Client: The target is a cysteine methyltransferase from Galactobacter, possibly just one domain of it: MPAFPDPESIDEAVYRVLEAVPAGRVTSYGAVAELLGLSTPRRPAAAMRRAPDGLPWWRLIRADGTLPPTLLARAREHREREGTPHGTLGAQPSARWEPTPEEVDAILARLDELREPSA

The starting nanobody, numbered sequentially along its chain, is: QVQLQESGGGLVQAGGSLRLSCAASGSTSGIFLMGWYRQAPGKEREFVATIWPAGMALYADSVKGRFTISRDNAKNTVYLQMNSLKPEDTAVYYCAVDDLDDDDADSYYLYWGQGTQVTVSS

Backbone model:
């Protein structure tokens, strides 16, 4: 599997994965890293420092289901609107996005243009 | 540890403007979100605005269109431009900074400033 050539390509890959998460579902930094073949959840976390407008940031959580405290009120609004199972501090385990193999393949295919050419 | 220094508060007539600043110092490499909260006498502290490092911003509905948050990452400083001020904007304004670690399995760490008073007279 070819590597990403630069940090901007990794960031874009992370954002495209987040945009693929359905309303009412959440994913984690570790799950995004695993899907993209990245070695650590630090890379998706680093991409969030550069998050663009319109990104569904409330769908990305830590492994324990939490978000930064300053985002909790706005995240709750989105989760209520989208029907995301949640508690006081974050999303419930039942909200975790479990894409089908076909969905994963489609996502990865759309990311191929971001990776280094094989030759 | 992160230390926060706020400035720019004061007394202003309704319809006026103020610009708040908050500079972060200390162990600043982990700073992620920077933002503002406010607390009027006898009320709970409420969210005003927050901003990502790249500039995505969120606002409370009560200030949207009147307040603009911005940040200078080289200076680790967040600003709040407050226009069209109303008497109901009178409050102590607090700078808040979230520190993000991608290995953070425990609690998220939040730093607060000491607050700066904004008073809007009618």
């Amino acid at each position: 599997m070819p590597a990403f050539p630069d940090p901007e390509s990794i960031d874009e890959a992370v954002y495209r994965v987040l945009e693929a998460v359905p309303a009412g579902r959440v994913t984690s930094y570790g799950a995004v890293a695993e899907l993209l073949g990245l070695s650590t959840p630090r890379r998706p976390a680093a991409a969030m420092r550069r998050a663009p407008d319109g990104l569904p940031w409330w769908r990305l959580i830590r492994a324990d289901g939490t978000l930064p405290p300053t985002l909790l009120a706005r995240a709750r609004e989105h989760r209520e609107r989208e029907g995301t199972p949640h508690g006081t501090l974050g999303a419930q385990p039942s909200a975790r996005w479990e894409p089908t193999p076909e969905e994963v393949d489609a996502i990865l295919a759309r990311l191929d243009e971001l990776r280094e050419p094989s030759a | 540890q992160v230390q926060l220094q706020e400035s720019g508060g004061g007394l202003v007539q309704a319809g006026g403007s103020l610009r708040l600043s908050c500079a972060a110092s200390g162990s600043t490499s982990g700073i992620f979100l920077m933002g503002w909260y406010r607390q009027a006498p006898g009320k709970e502290r409420e969210f005003v605005a927050t901003i990502w490092p790249a500039g995505m911003a969120l606002y409370a509905d009560s200030v949207k269109g009147r307040f603009t948050i911005s940040r200078d990452n080289a200076k680790n400083t967040v600003y709040l431009q407050m226009n069209s001020l109303k008497p109901e904007d009178t409050a102590v304004y607090y700078c808040a900074v979230d520190d993000l670690d991608d290995d953070d399995a425990d609690s998220y760490y939040l730093y607060w400033g000491q607050g700066t008073q904004v008073t809007v007279s009618s």

Consultant: All structures and binding effects here are computed estimates that only experiments could confirm.

Client: What happens if the binder's Tyr108, in CDR3, is changed to Ala?

Consultant: Predicted binding is essentially unchanged. The tyrosine lies against the target's Pro68 and Pro69, whereas alanine only grazes its Arg62. Those ring contacts seem dispensable here. The starting sequence remains the best design so far.

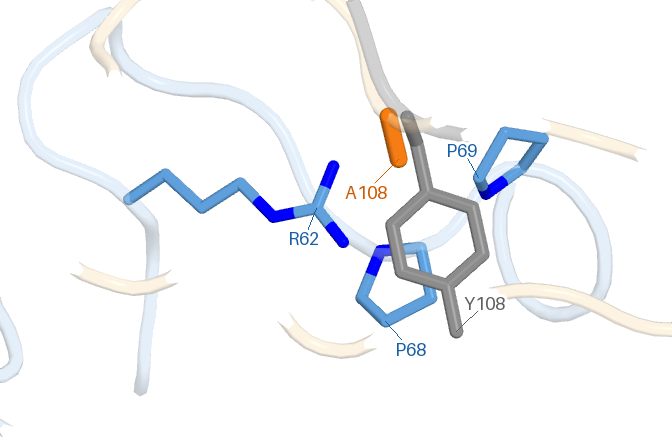
Tyr108 to Ala, with the old side chain in gray, the new one in orange and the target's Arg62, Pro68 and Pro69 in blue. Dashes in these pictures mark polar contacts in a single prediction; the text goes by what most predictions agree on, which may be fewer bonds.

Client: And Gly30 to Asp, in CDR1?

Consultant: This is expected to enhance affinity. Glycine only brushes the target's Arg49, while the aspartate hydrogen-bonds to it through its own backbone. Aspartate is less flexible than glycine and may steady the loop, and its negative charge may suit the nearby arginine. With Asp30, this becomes the best design so far.

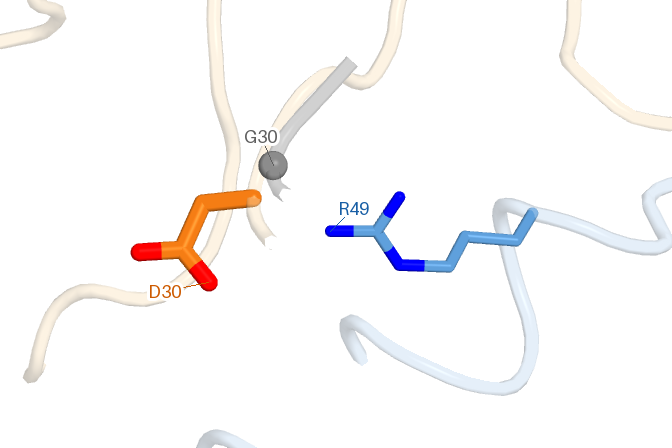
Gly30 to Asp, beside the target's Arg49.

Client: What about Ile31 to Leu and Phe32 to Leu in CDR1, together with Tyr108 to Trp?

Consultant: The design scores far below the best so far, and no reliable bound arrangement emerges. Beforehand, Ile31 makes a backbone hydrogen bond to the target's Arg49, Phe32 rests on its Met48 and Arg49, and Tyr108 covers its Arg62 and the stretch from Thr66 to Pro69. The damage cannot be assigned to any one mutation, and none is kept.

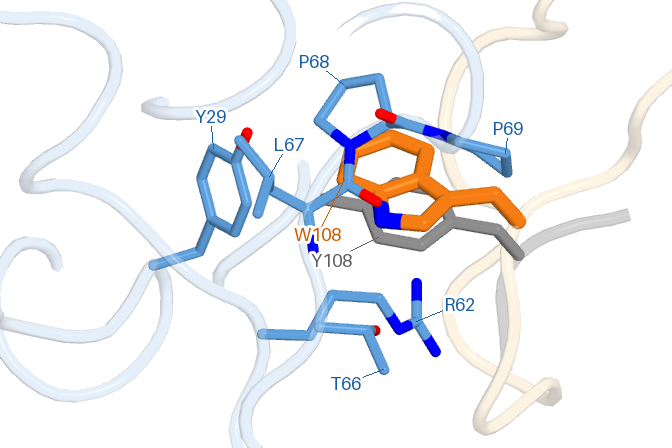
Tyr108 to Trp, with the target's Tyr29, Arg62 and Thr66 through Pro69.

Client: How does Ala96 to Asn, at the base of CDR3, fare?

Consultant: It scores about level with the best design so far and is not retained. Like alanine, asparagine only skims the target's Thr70. Elsewhere, the binder's Asp103 gains a salt bridge with the target's Arg42. The binder's Asp61 loses its bridge to the target's Arg74, but Lys64 on the binder also stops crowding that like charge. These shifts may cancel.

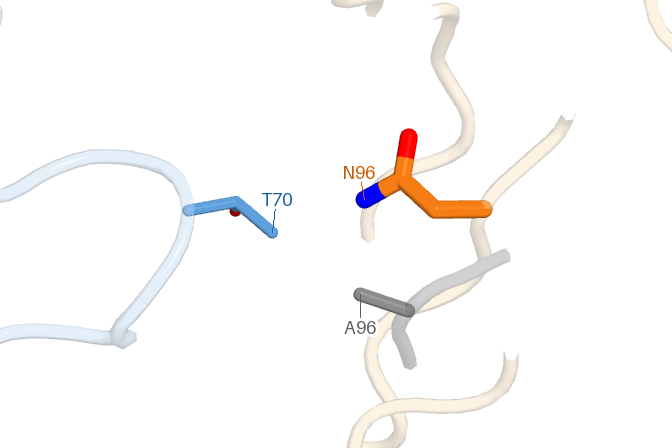
Ala96 to Asn, next to the target's Thr70.

Client: Suppose CDR3 takes Ala96 to Ser, Asp103 to Phe and Leu110 to Tyr.

Consultant: That is expected to be a weaker binder. Serine stays at the fringe of the target's Thr70. Phe103 settles against the target's Pro41 and Arg42, where aspartate only brushed Pro41 and Arg62. Tyr110 keeps leucine's contact with the target's Pro69 and adds Thr70. The extra packing leaves the decline unexplained, and all three are dropped.

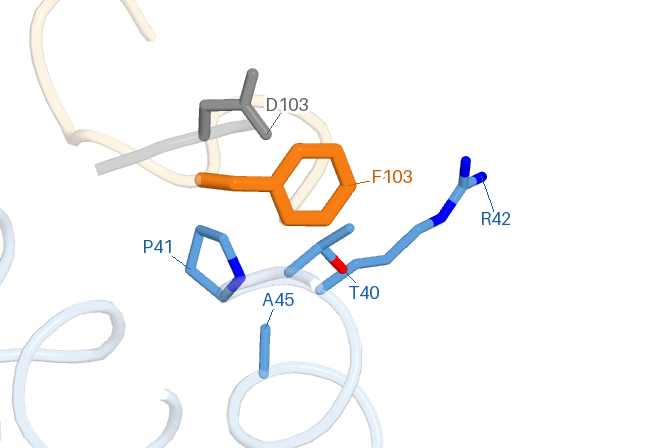
Asp103 to Phe, with the target's Thr40, Pro41, Arg42 and Ala45.

Client: What does Phe32 to Val do by itself?

Consultant: The modelled interface deteriorates sharply, leaving no trustworthy placement of the binder. Phenylalanine lies against the target's Met48 and Arg49. Valine branches close to the backbone and might disturb the shape of CDR1, but there is no dependable structure to confirm that. The mutation is discarded.

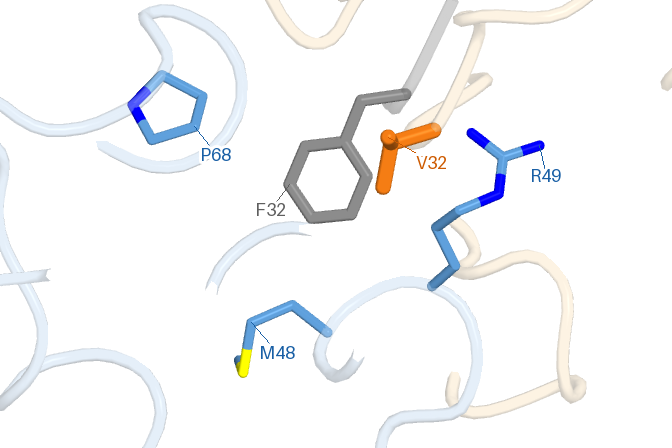
Phe32 to Val, near the target's Met48, Arg49 and Pro68.

Client: And Asp106 to Phe, in CDR3?

Consultant: Predicted binding stays about the same. The aspartate has no lasting contact with the target, while phenylalanine leans on the target's Pro41 and makes a backbone hydrogen bond to its Arg62. The binder's Asp103 also pairs with the target's Arg42. These additions bring no clear benefit, so Asp106 stays for now.

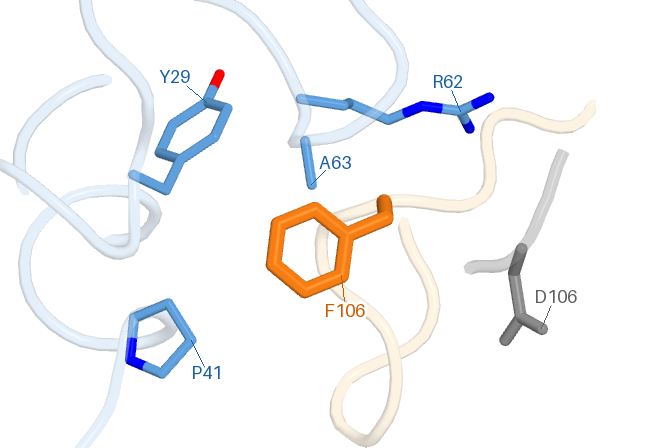
Asp106 to Phe, with the old binder superimposed on the new pose and the target's Tyr29, Pro41, Arg62 and Ala63 shown.

Client: What about Ser29 to Asn in CDR1, Tyr59 to Leu in CDR2 and Asp102 to Pro in CDR3?

Consultant: Together they leave predicted binding much as it was. Asn29 loses serine's faint contact with the target's Arg49. Leu59 makes a backbone hydrogen bond to the target's Arg74, which the tyrosine only grazes in the best design so far. Pro102 nestles against the target's Pro41, Arg42 and Ala45, where aspartate only skimmed Pro41 and Arg62. Individual gains and losses could be hidden in the total, and none is carried forward.

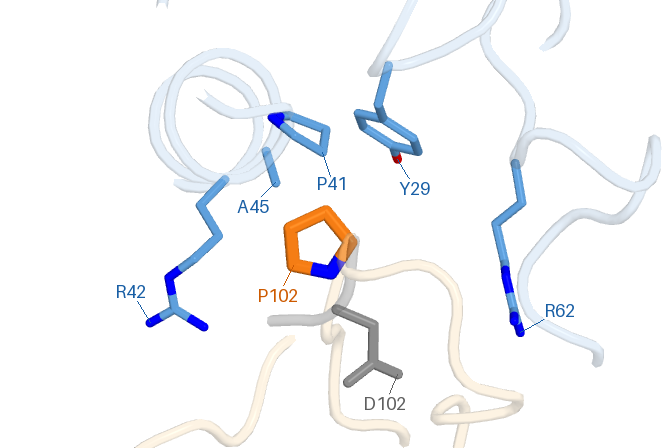
Asp102 to Pro, with the target's Tyr29, Pro41, Arg42, Ala45 and Arg62.

Client: How about Ala96 to Asn, Asp106 to Gln and Leu110 to Arg, all in CDR3?

Consultant: This is expected to be a much stronger binder. Asn96 hydrogen-bonds to the target's Thr70, which alanine hardly reached. Arg110 keeps leucine's packing against the target's Pro69 and also bonds to Thr70. Gln106 makes a backbone hydrogen bond to the target's Arg62, where aspartate had no steady partner.

In the binder's framework, Tyr37 switches from packing against Thr70 to hydrogen-bonding with it, and Phe47 moves from the target's Arg74 to Thr70. The binder's Phe32 reaches the target's Pro68, while the Asp61 salt bridge to Arg74 is lost.

A polar network around the threonine plausibly explains the gain. Asn96 made no difference alone, so the benefit needs one or both of its companions. All three enter the best design so far.

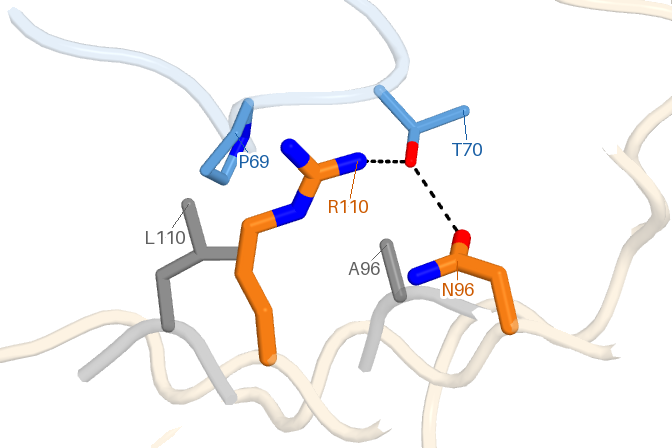
Leu110 to Arg and Ala96 to Asn, with the target's Pro69 and Thr70.

Client: What does Ile31 to Leu do on its own?

Consultant: Predicted binding holds roughly steady. The backbone hydrogen bond to the target's Arg49 fades to a glancing contact, apparently at little cost. This suggests that Leu31 was not the sole cause of its earlier combination's collapse, although the background has changed. Ile31 is retained.

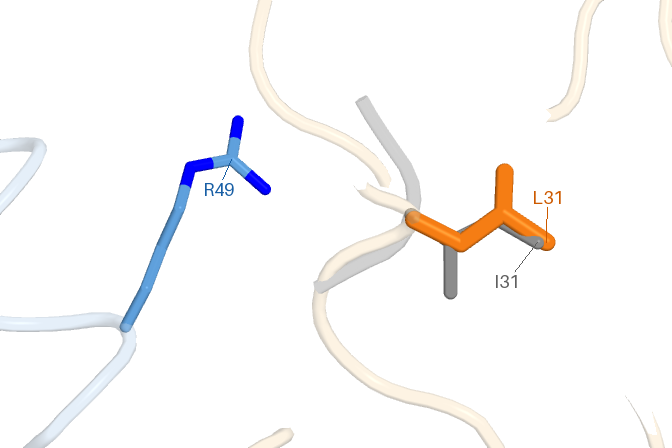
Ile31 to Leu, beside the target's Arg49.

Client: And Leu33 to Phe in CDR1, Ala57 to Tyr in CDR2 and Leu100 to Arg in CDR3?

Consultant: Predicted binding is greatly reduced, with no credible complex. In the best design so far, Leu33 fits against the target's Pro68 and Leu71, Leu100 rests on its Ala45, and Ala57 has no regular partner. A larger ring might crowd the first site, and arginine might be repelled by this arginine-rich surface, but neither idea is isolated here. All three are set aside.

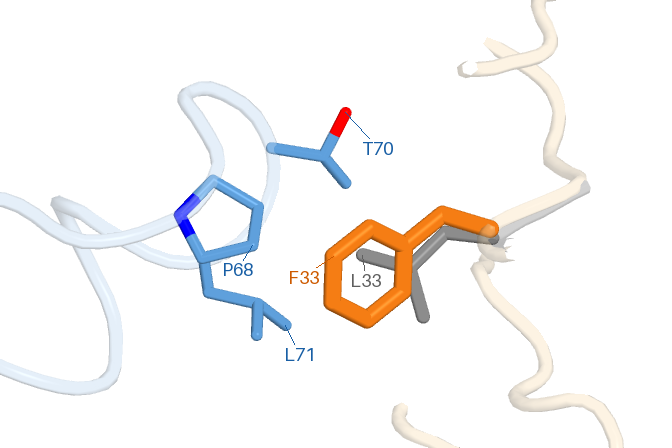
Leu33 to Phe, with the variant superimposed on the earlier design's pose and the target's Pro68, Thr70 and Leu71 shown.

Client: What comes of Tyr108 to Leu?

Consultant: It scores on a par with the best design so far. Leucine keeps the contacts with the target's Pro68 and Pro69 but gives up those with Arg62, Thr66 and Leu67. The binder's Asp102 gains a salt bridge to the target's Arg49. As with alanine, the aromatic ring appears optional, though Tyr108 stays.

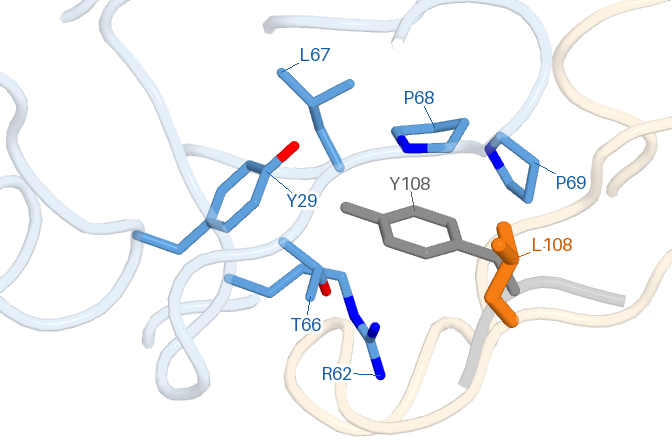
Tyr108 to Leu, with the target's Tyr29, Arg62 and Thr66 through Pro69.

Client: And Ala57 to Tyr alone?

Consultant: That is expected to reduce affinity. Neither side chain touches the target consistently, so contacts offer no explanation. The bulkier residue might unsettle CDR2, whose neighboring Met56 and Leu58 lie against the target's Trp57. It may also have contributed to the larger drop in the earlier combination. Ala57 stays.

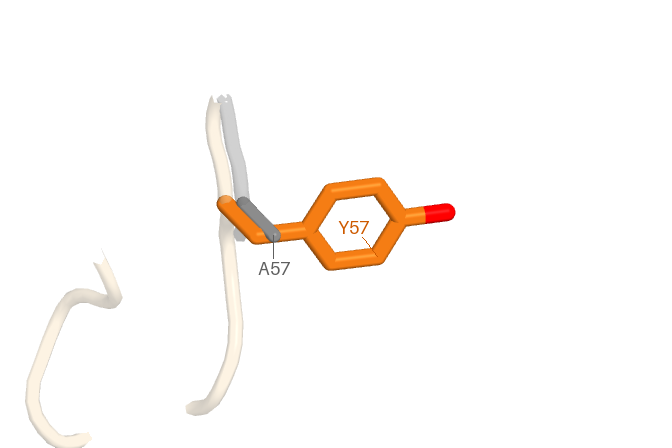
Ala57 to Tyr, with no target residue near enough to be drawn.

Client: What about Ala105 to Glu, in CDR3?

Consultant: Predicted binding shows no real change. Both residues only brush the target's Arg62, and the glutamate forms no salt bridge with it. An opposite charge nearby is apparently not enough, and the mutation is left out.

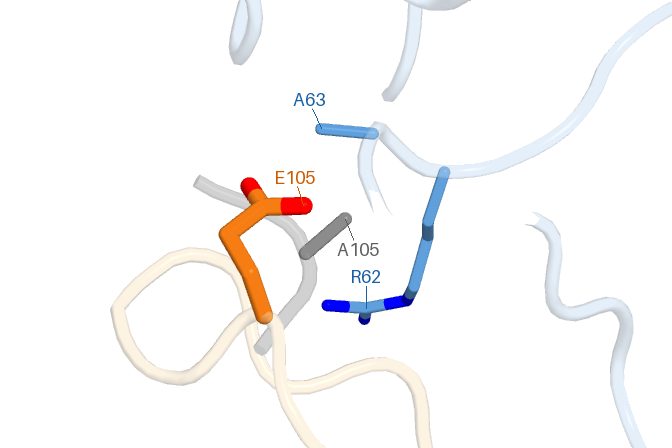
Ala105 to Glu, with the old binder superimposed on the new pose and the target's Arg62 and Ala63 shown.

Client: How does Tyr108 to Glu compare?

Consultant: It scores below the best design so far. Glutamate keeps none of tyrosine's contacts with the target's Arg62 and Thr66 through Pro69. The binder's Leu100 picks up the target's Tyr29, but its Tyr37 loses the hydrogen bond to Thr70. Since alanine and leucine are tolerated, the likelier problem is a charge beside a largely nonpolar patch, or the disturbed Thr70 network. Tyr108 is kept.

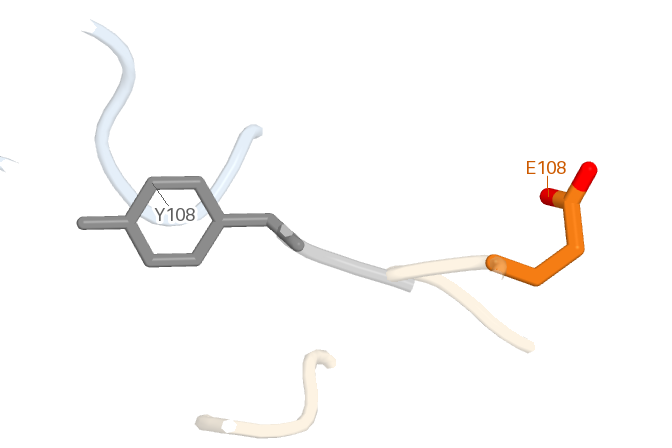
Tyr108 to Glu, with the old binder superimposed on the new pose and no target residue near enough to be drawn.

Client: And Ala105 to Met?

Consultant: The modelled interface deteriorates. Where alanine only grazes the target's Arg62, methionine presses against its Tyr29, Ala45 and Arg62 and adds a backbone hydrogen bond to that arginine. However, the binder's Tyr59 loses its backbone bond to the target's Arg74. Wedging in a side chain here may shift the binder at a cost elsewhere. Ala105 remains.

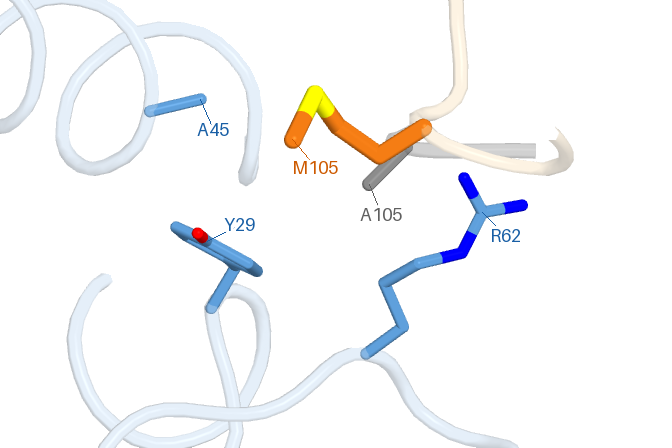
Ala105 to Met, with the target's Tyr29, Ala45 and Arg62.

Client: What happens with Phe32 to Gly?

Consultant: Predicted binding is improved. Phenylalanine's packing against the target's Met48, Arg49 and Pro68 gives way to a light touch on Arg49. The binder's Leu100 now lies against that arginine and its Asp102 against the target's Tyr29, while Tyr108 leaves the target's Leu67, Pro68 and Pro69.

Valine fared far worse here in an earlier background, so smaller is not simply better. Glycine may offer backbone freedom that valine lacks, along with room for CDR3 to settle. Gly32 is kept.

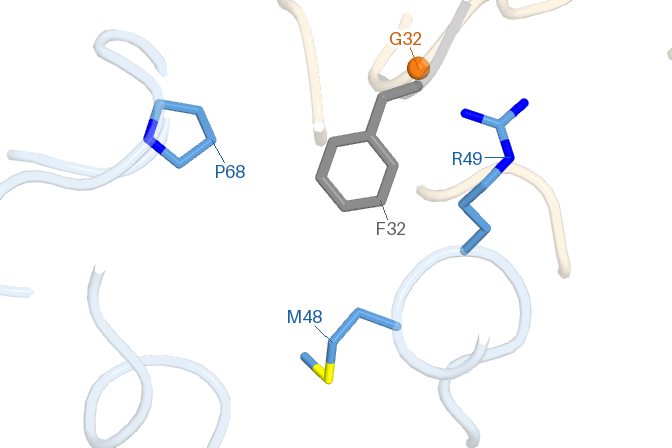
Phe32 to Gly, with the target's Met48, Arg49 and Pro68.

Client: Which design is best overall?

Consultant: The one combining Gly30 to Asp, Phe32 to Gly, Ala96 to Asn, Asp106 to Gln and Leu110 to Arg. It scores far above the start, and its interface is predicted with confidence. Its sequence is: QVQLQESGGGLVQAGGSLRLSCAASGSTSDIGLMGWYRQAPGKEREFVATIWPAGMALYADSVKGRFTISRDNAKNTVYLQMNSLKPEDTAVYYCNVDDLDDDDAQSYYRYWGQGTQVTVSS

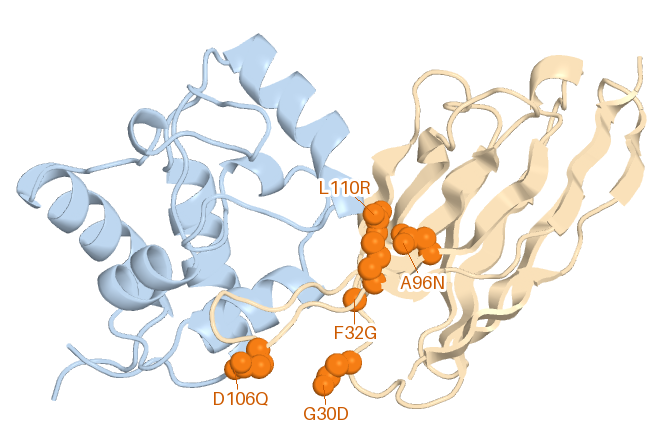
The whole final complex, with the target in pale blue, the binder in pale orange and the side chains that differ from the start as orange spheres.

Client: So what does this target want from a binder?

Consultant: The predictions favor hydrogen-bonding side chains around the target's Thr70, supplied by the binder's Tyr37, Asn96, Asp98 and Arg110. They also favor backbone hydrogen bonds to the target's Arg49 from binder positions 30, 31 and 54, with Asp at 30 and Gly at 32.

Nonpolar side chains carry much of the rest. The binder's Leu33 and Trp52 meet the target's Leu71, and its Trp52, Met56 and Leu58 cover the target's Trp57, though none of these is varied alone. Binder position 108 tolerates Tyr, Leu or Ala.

The predictions argue against Val at binder position 32, Tyr at 57, Met at 105 and Glu at 108. Extra packing near the target's Pro41 and Arg62 brings no dependable gain, so added contacts alone are a poor guide to predicted affinity.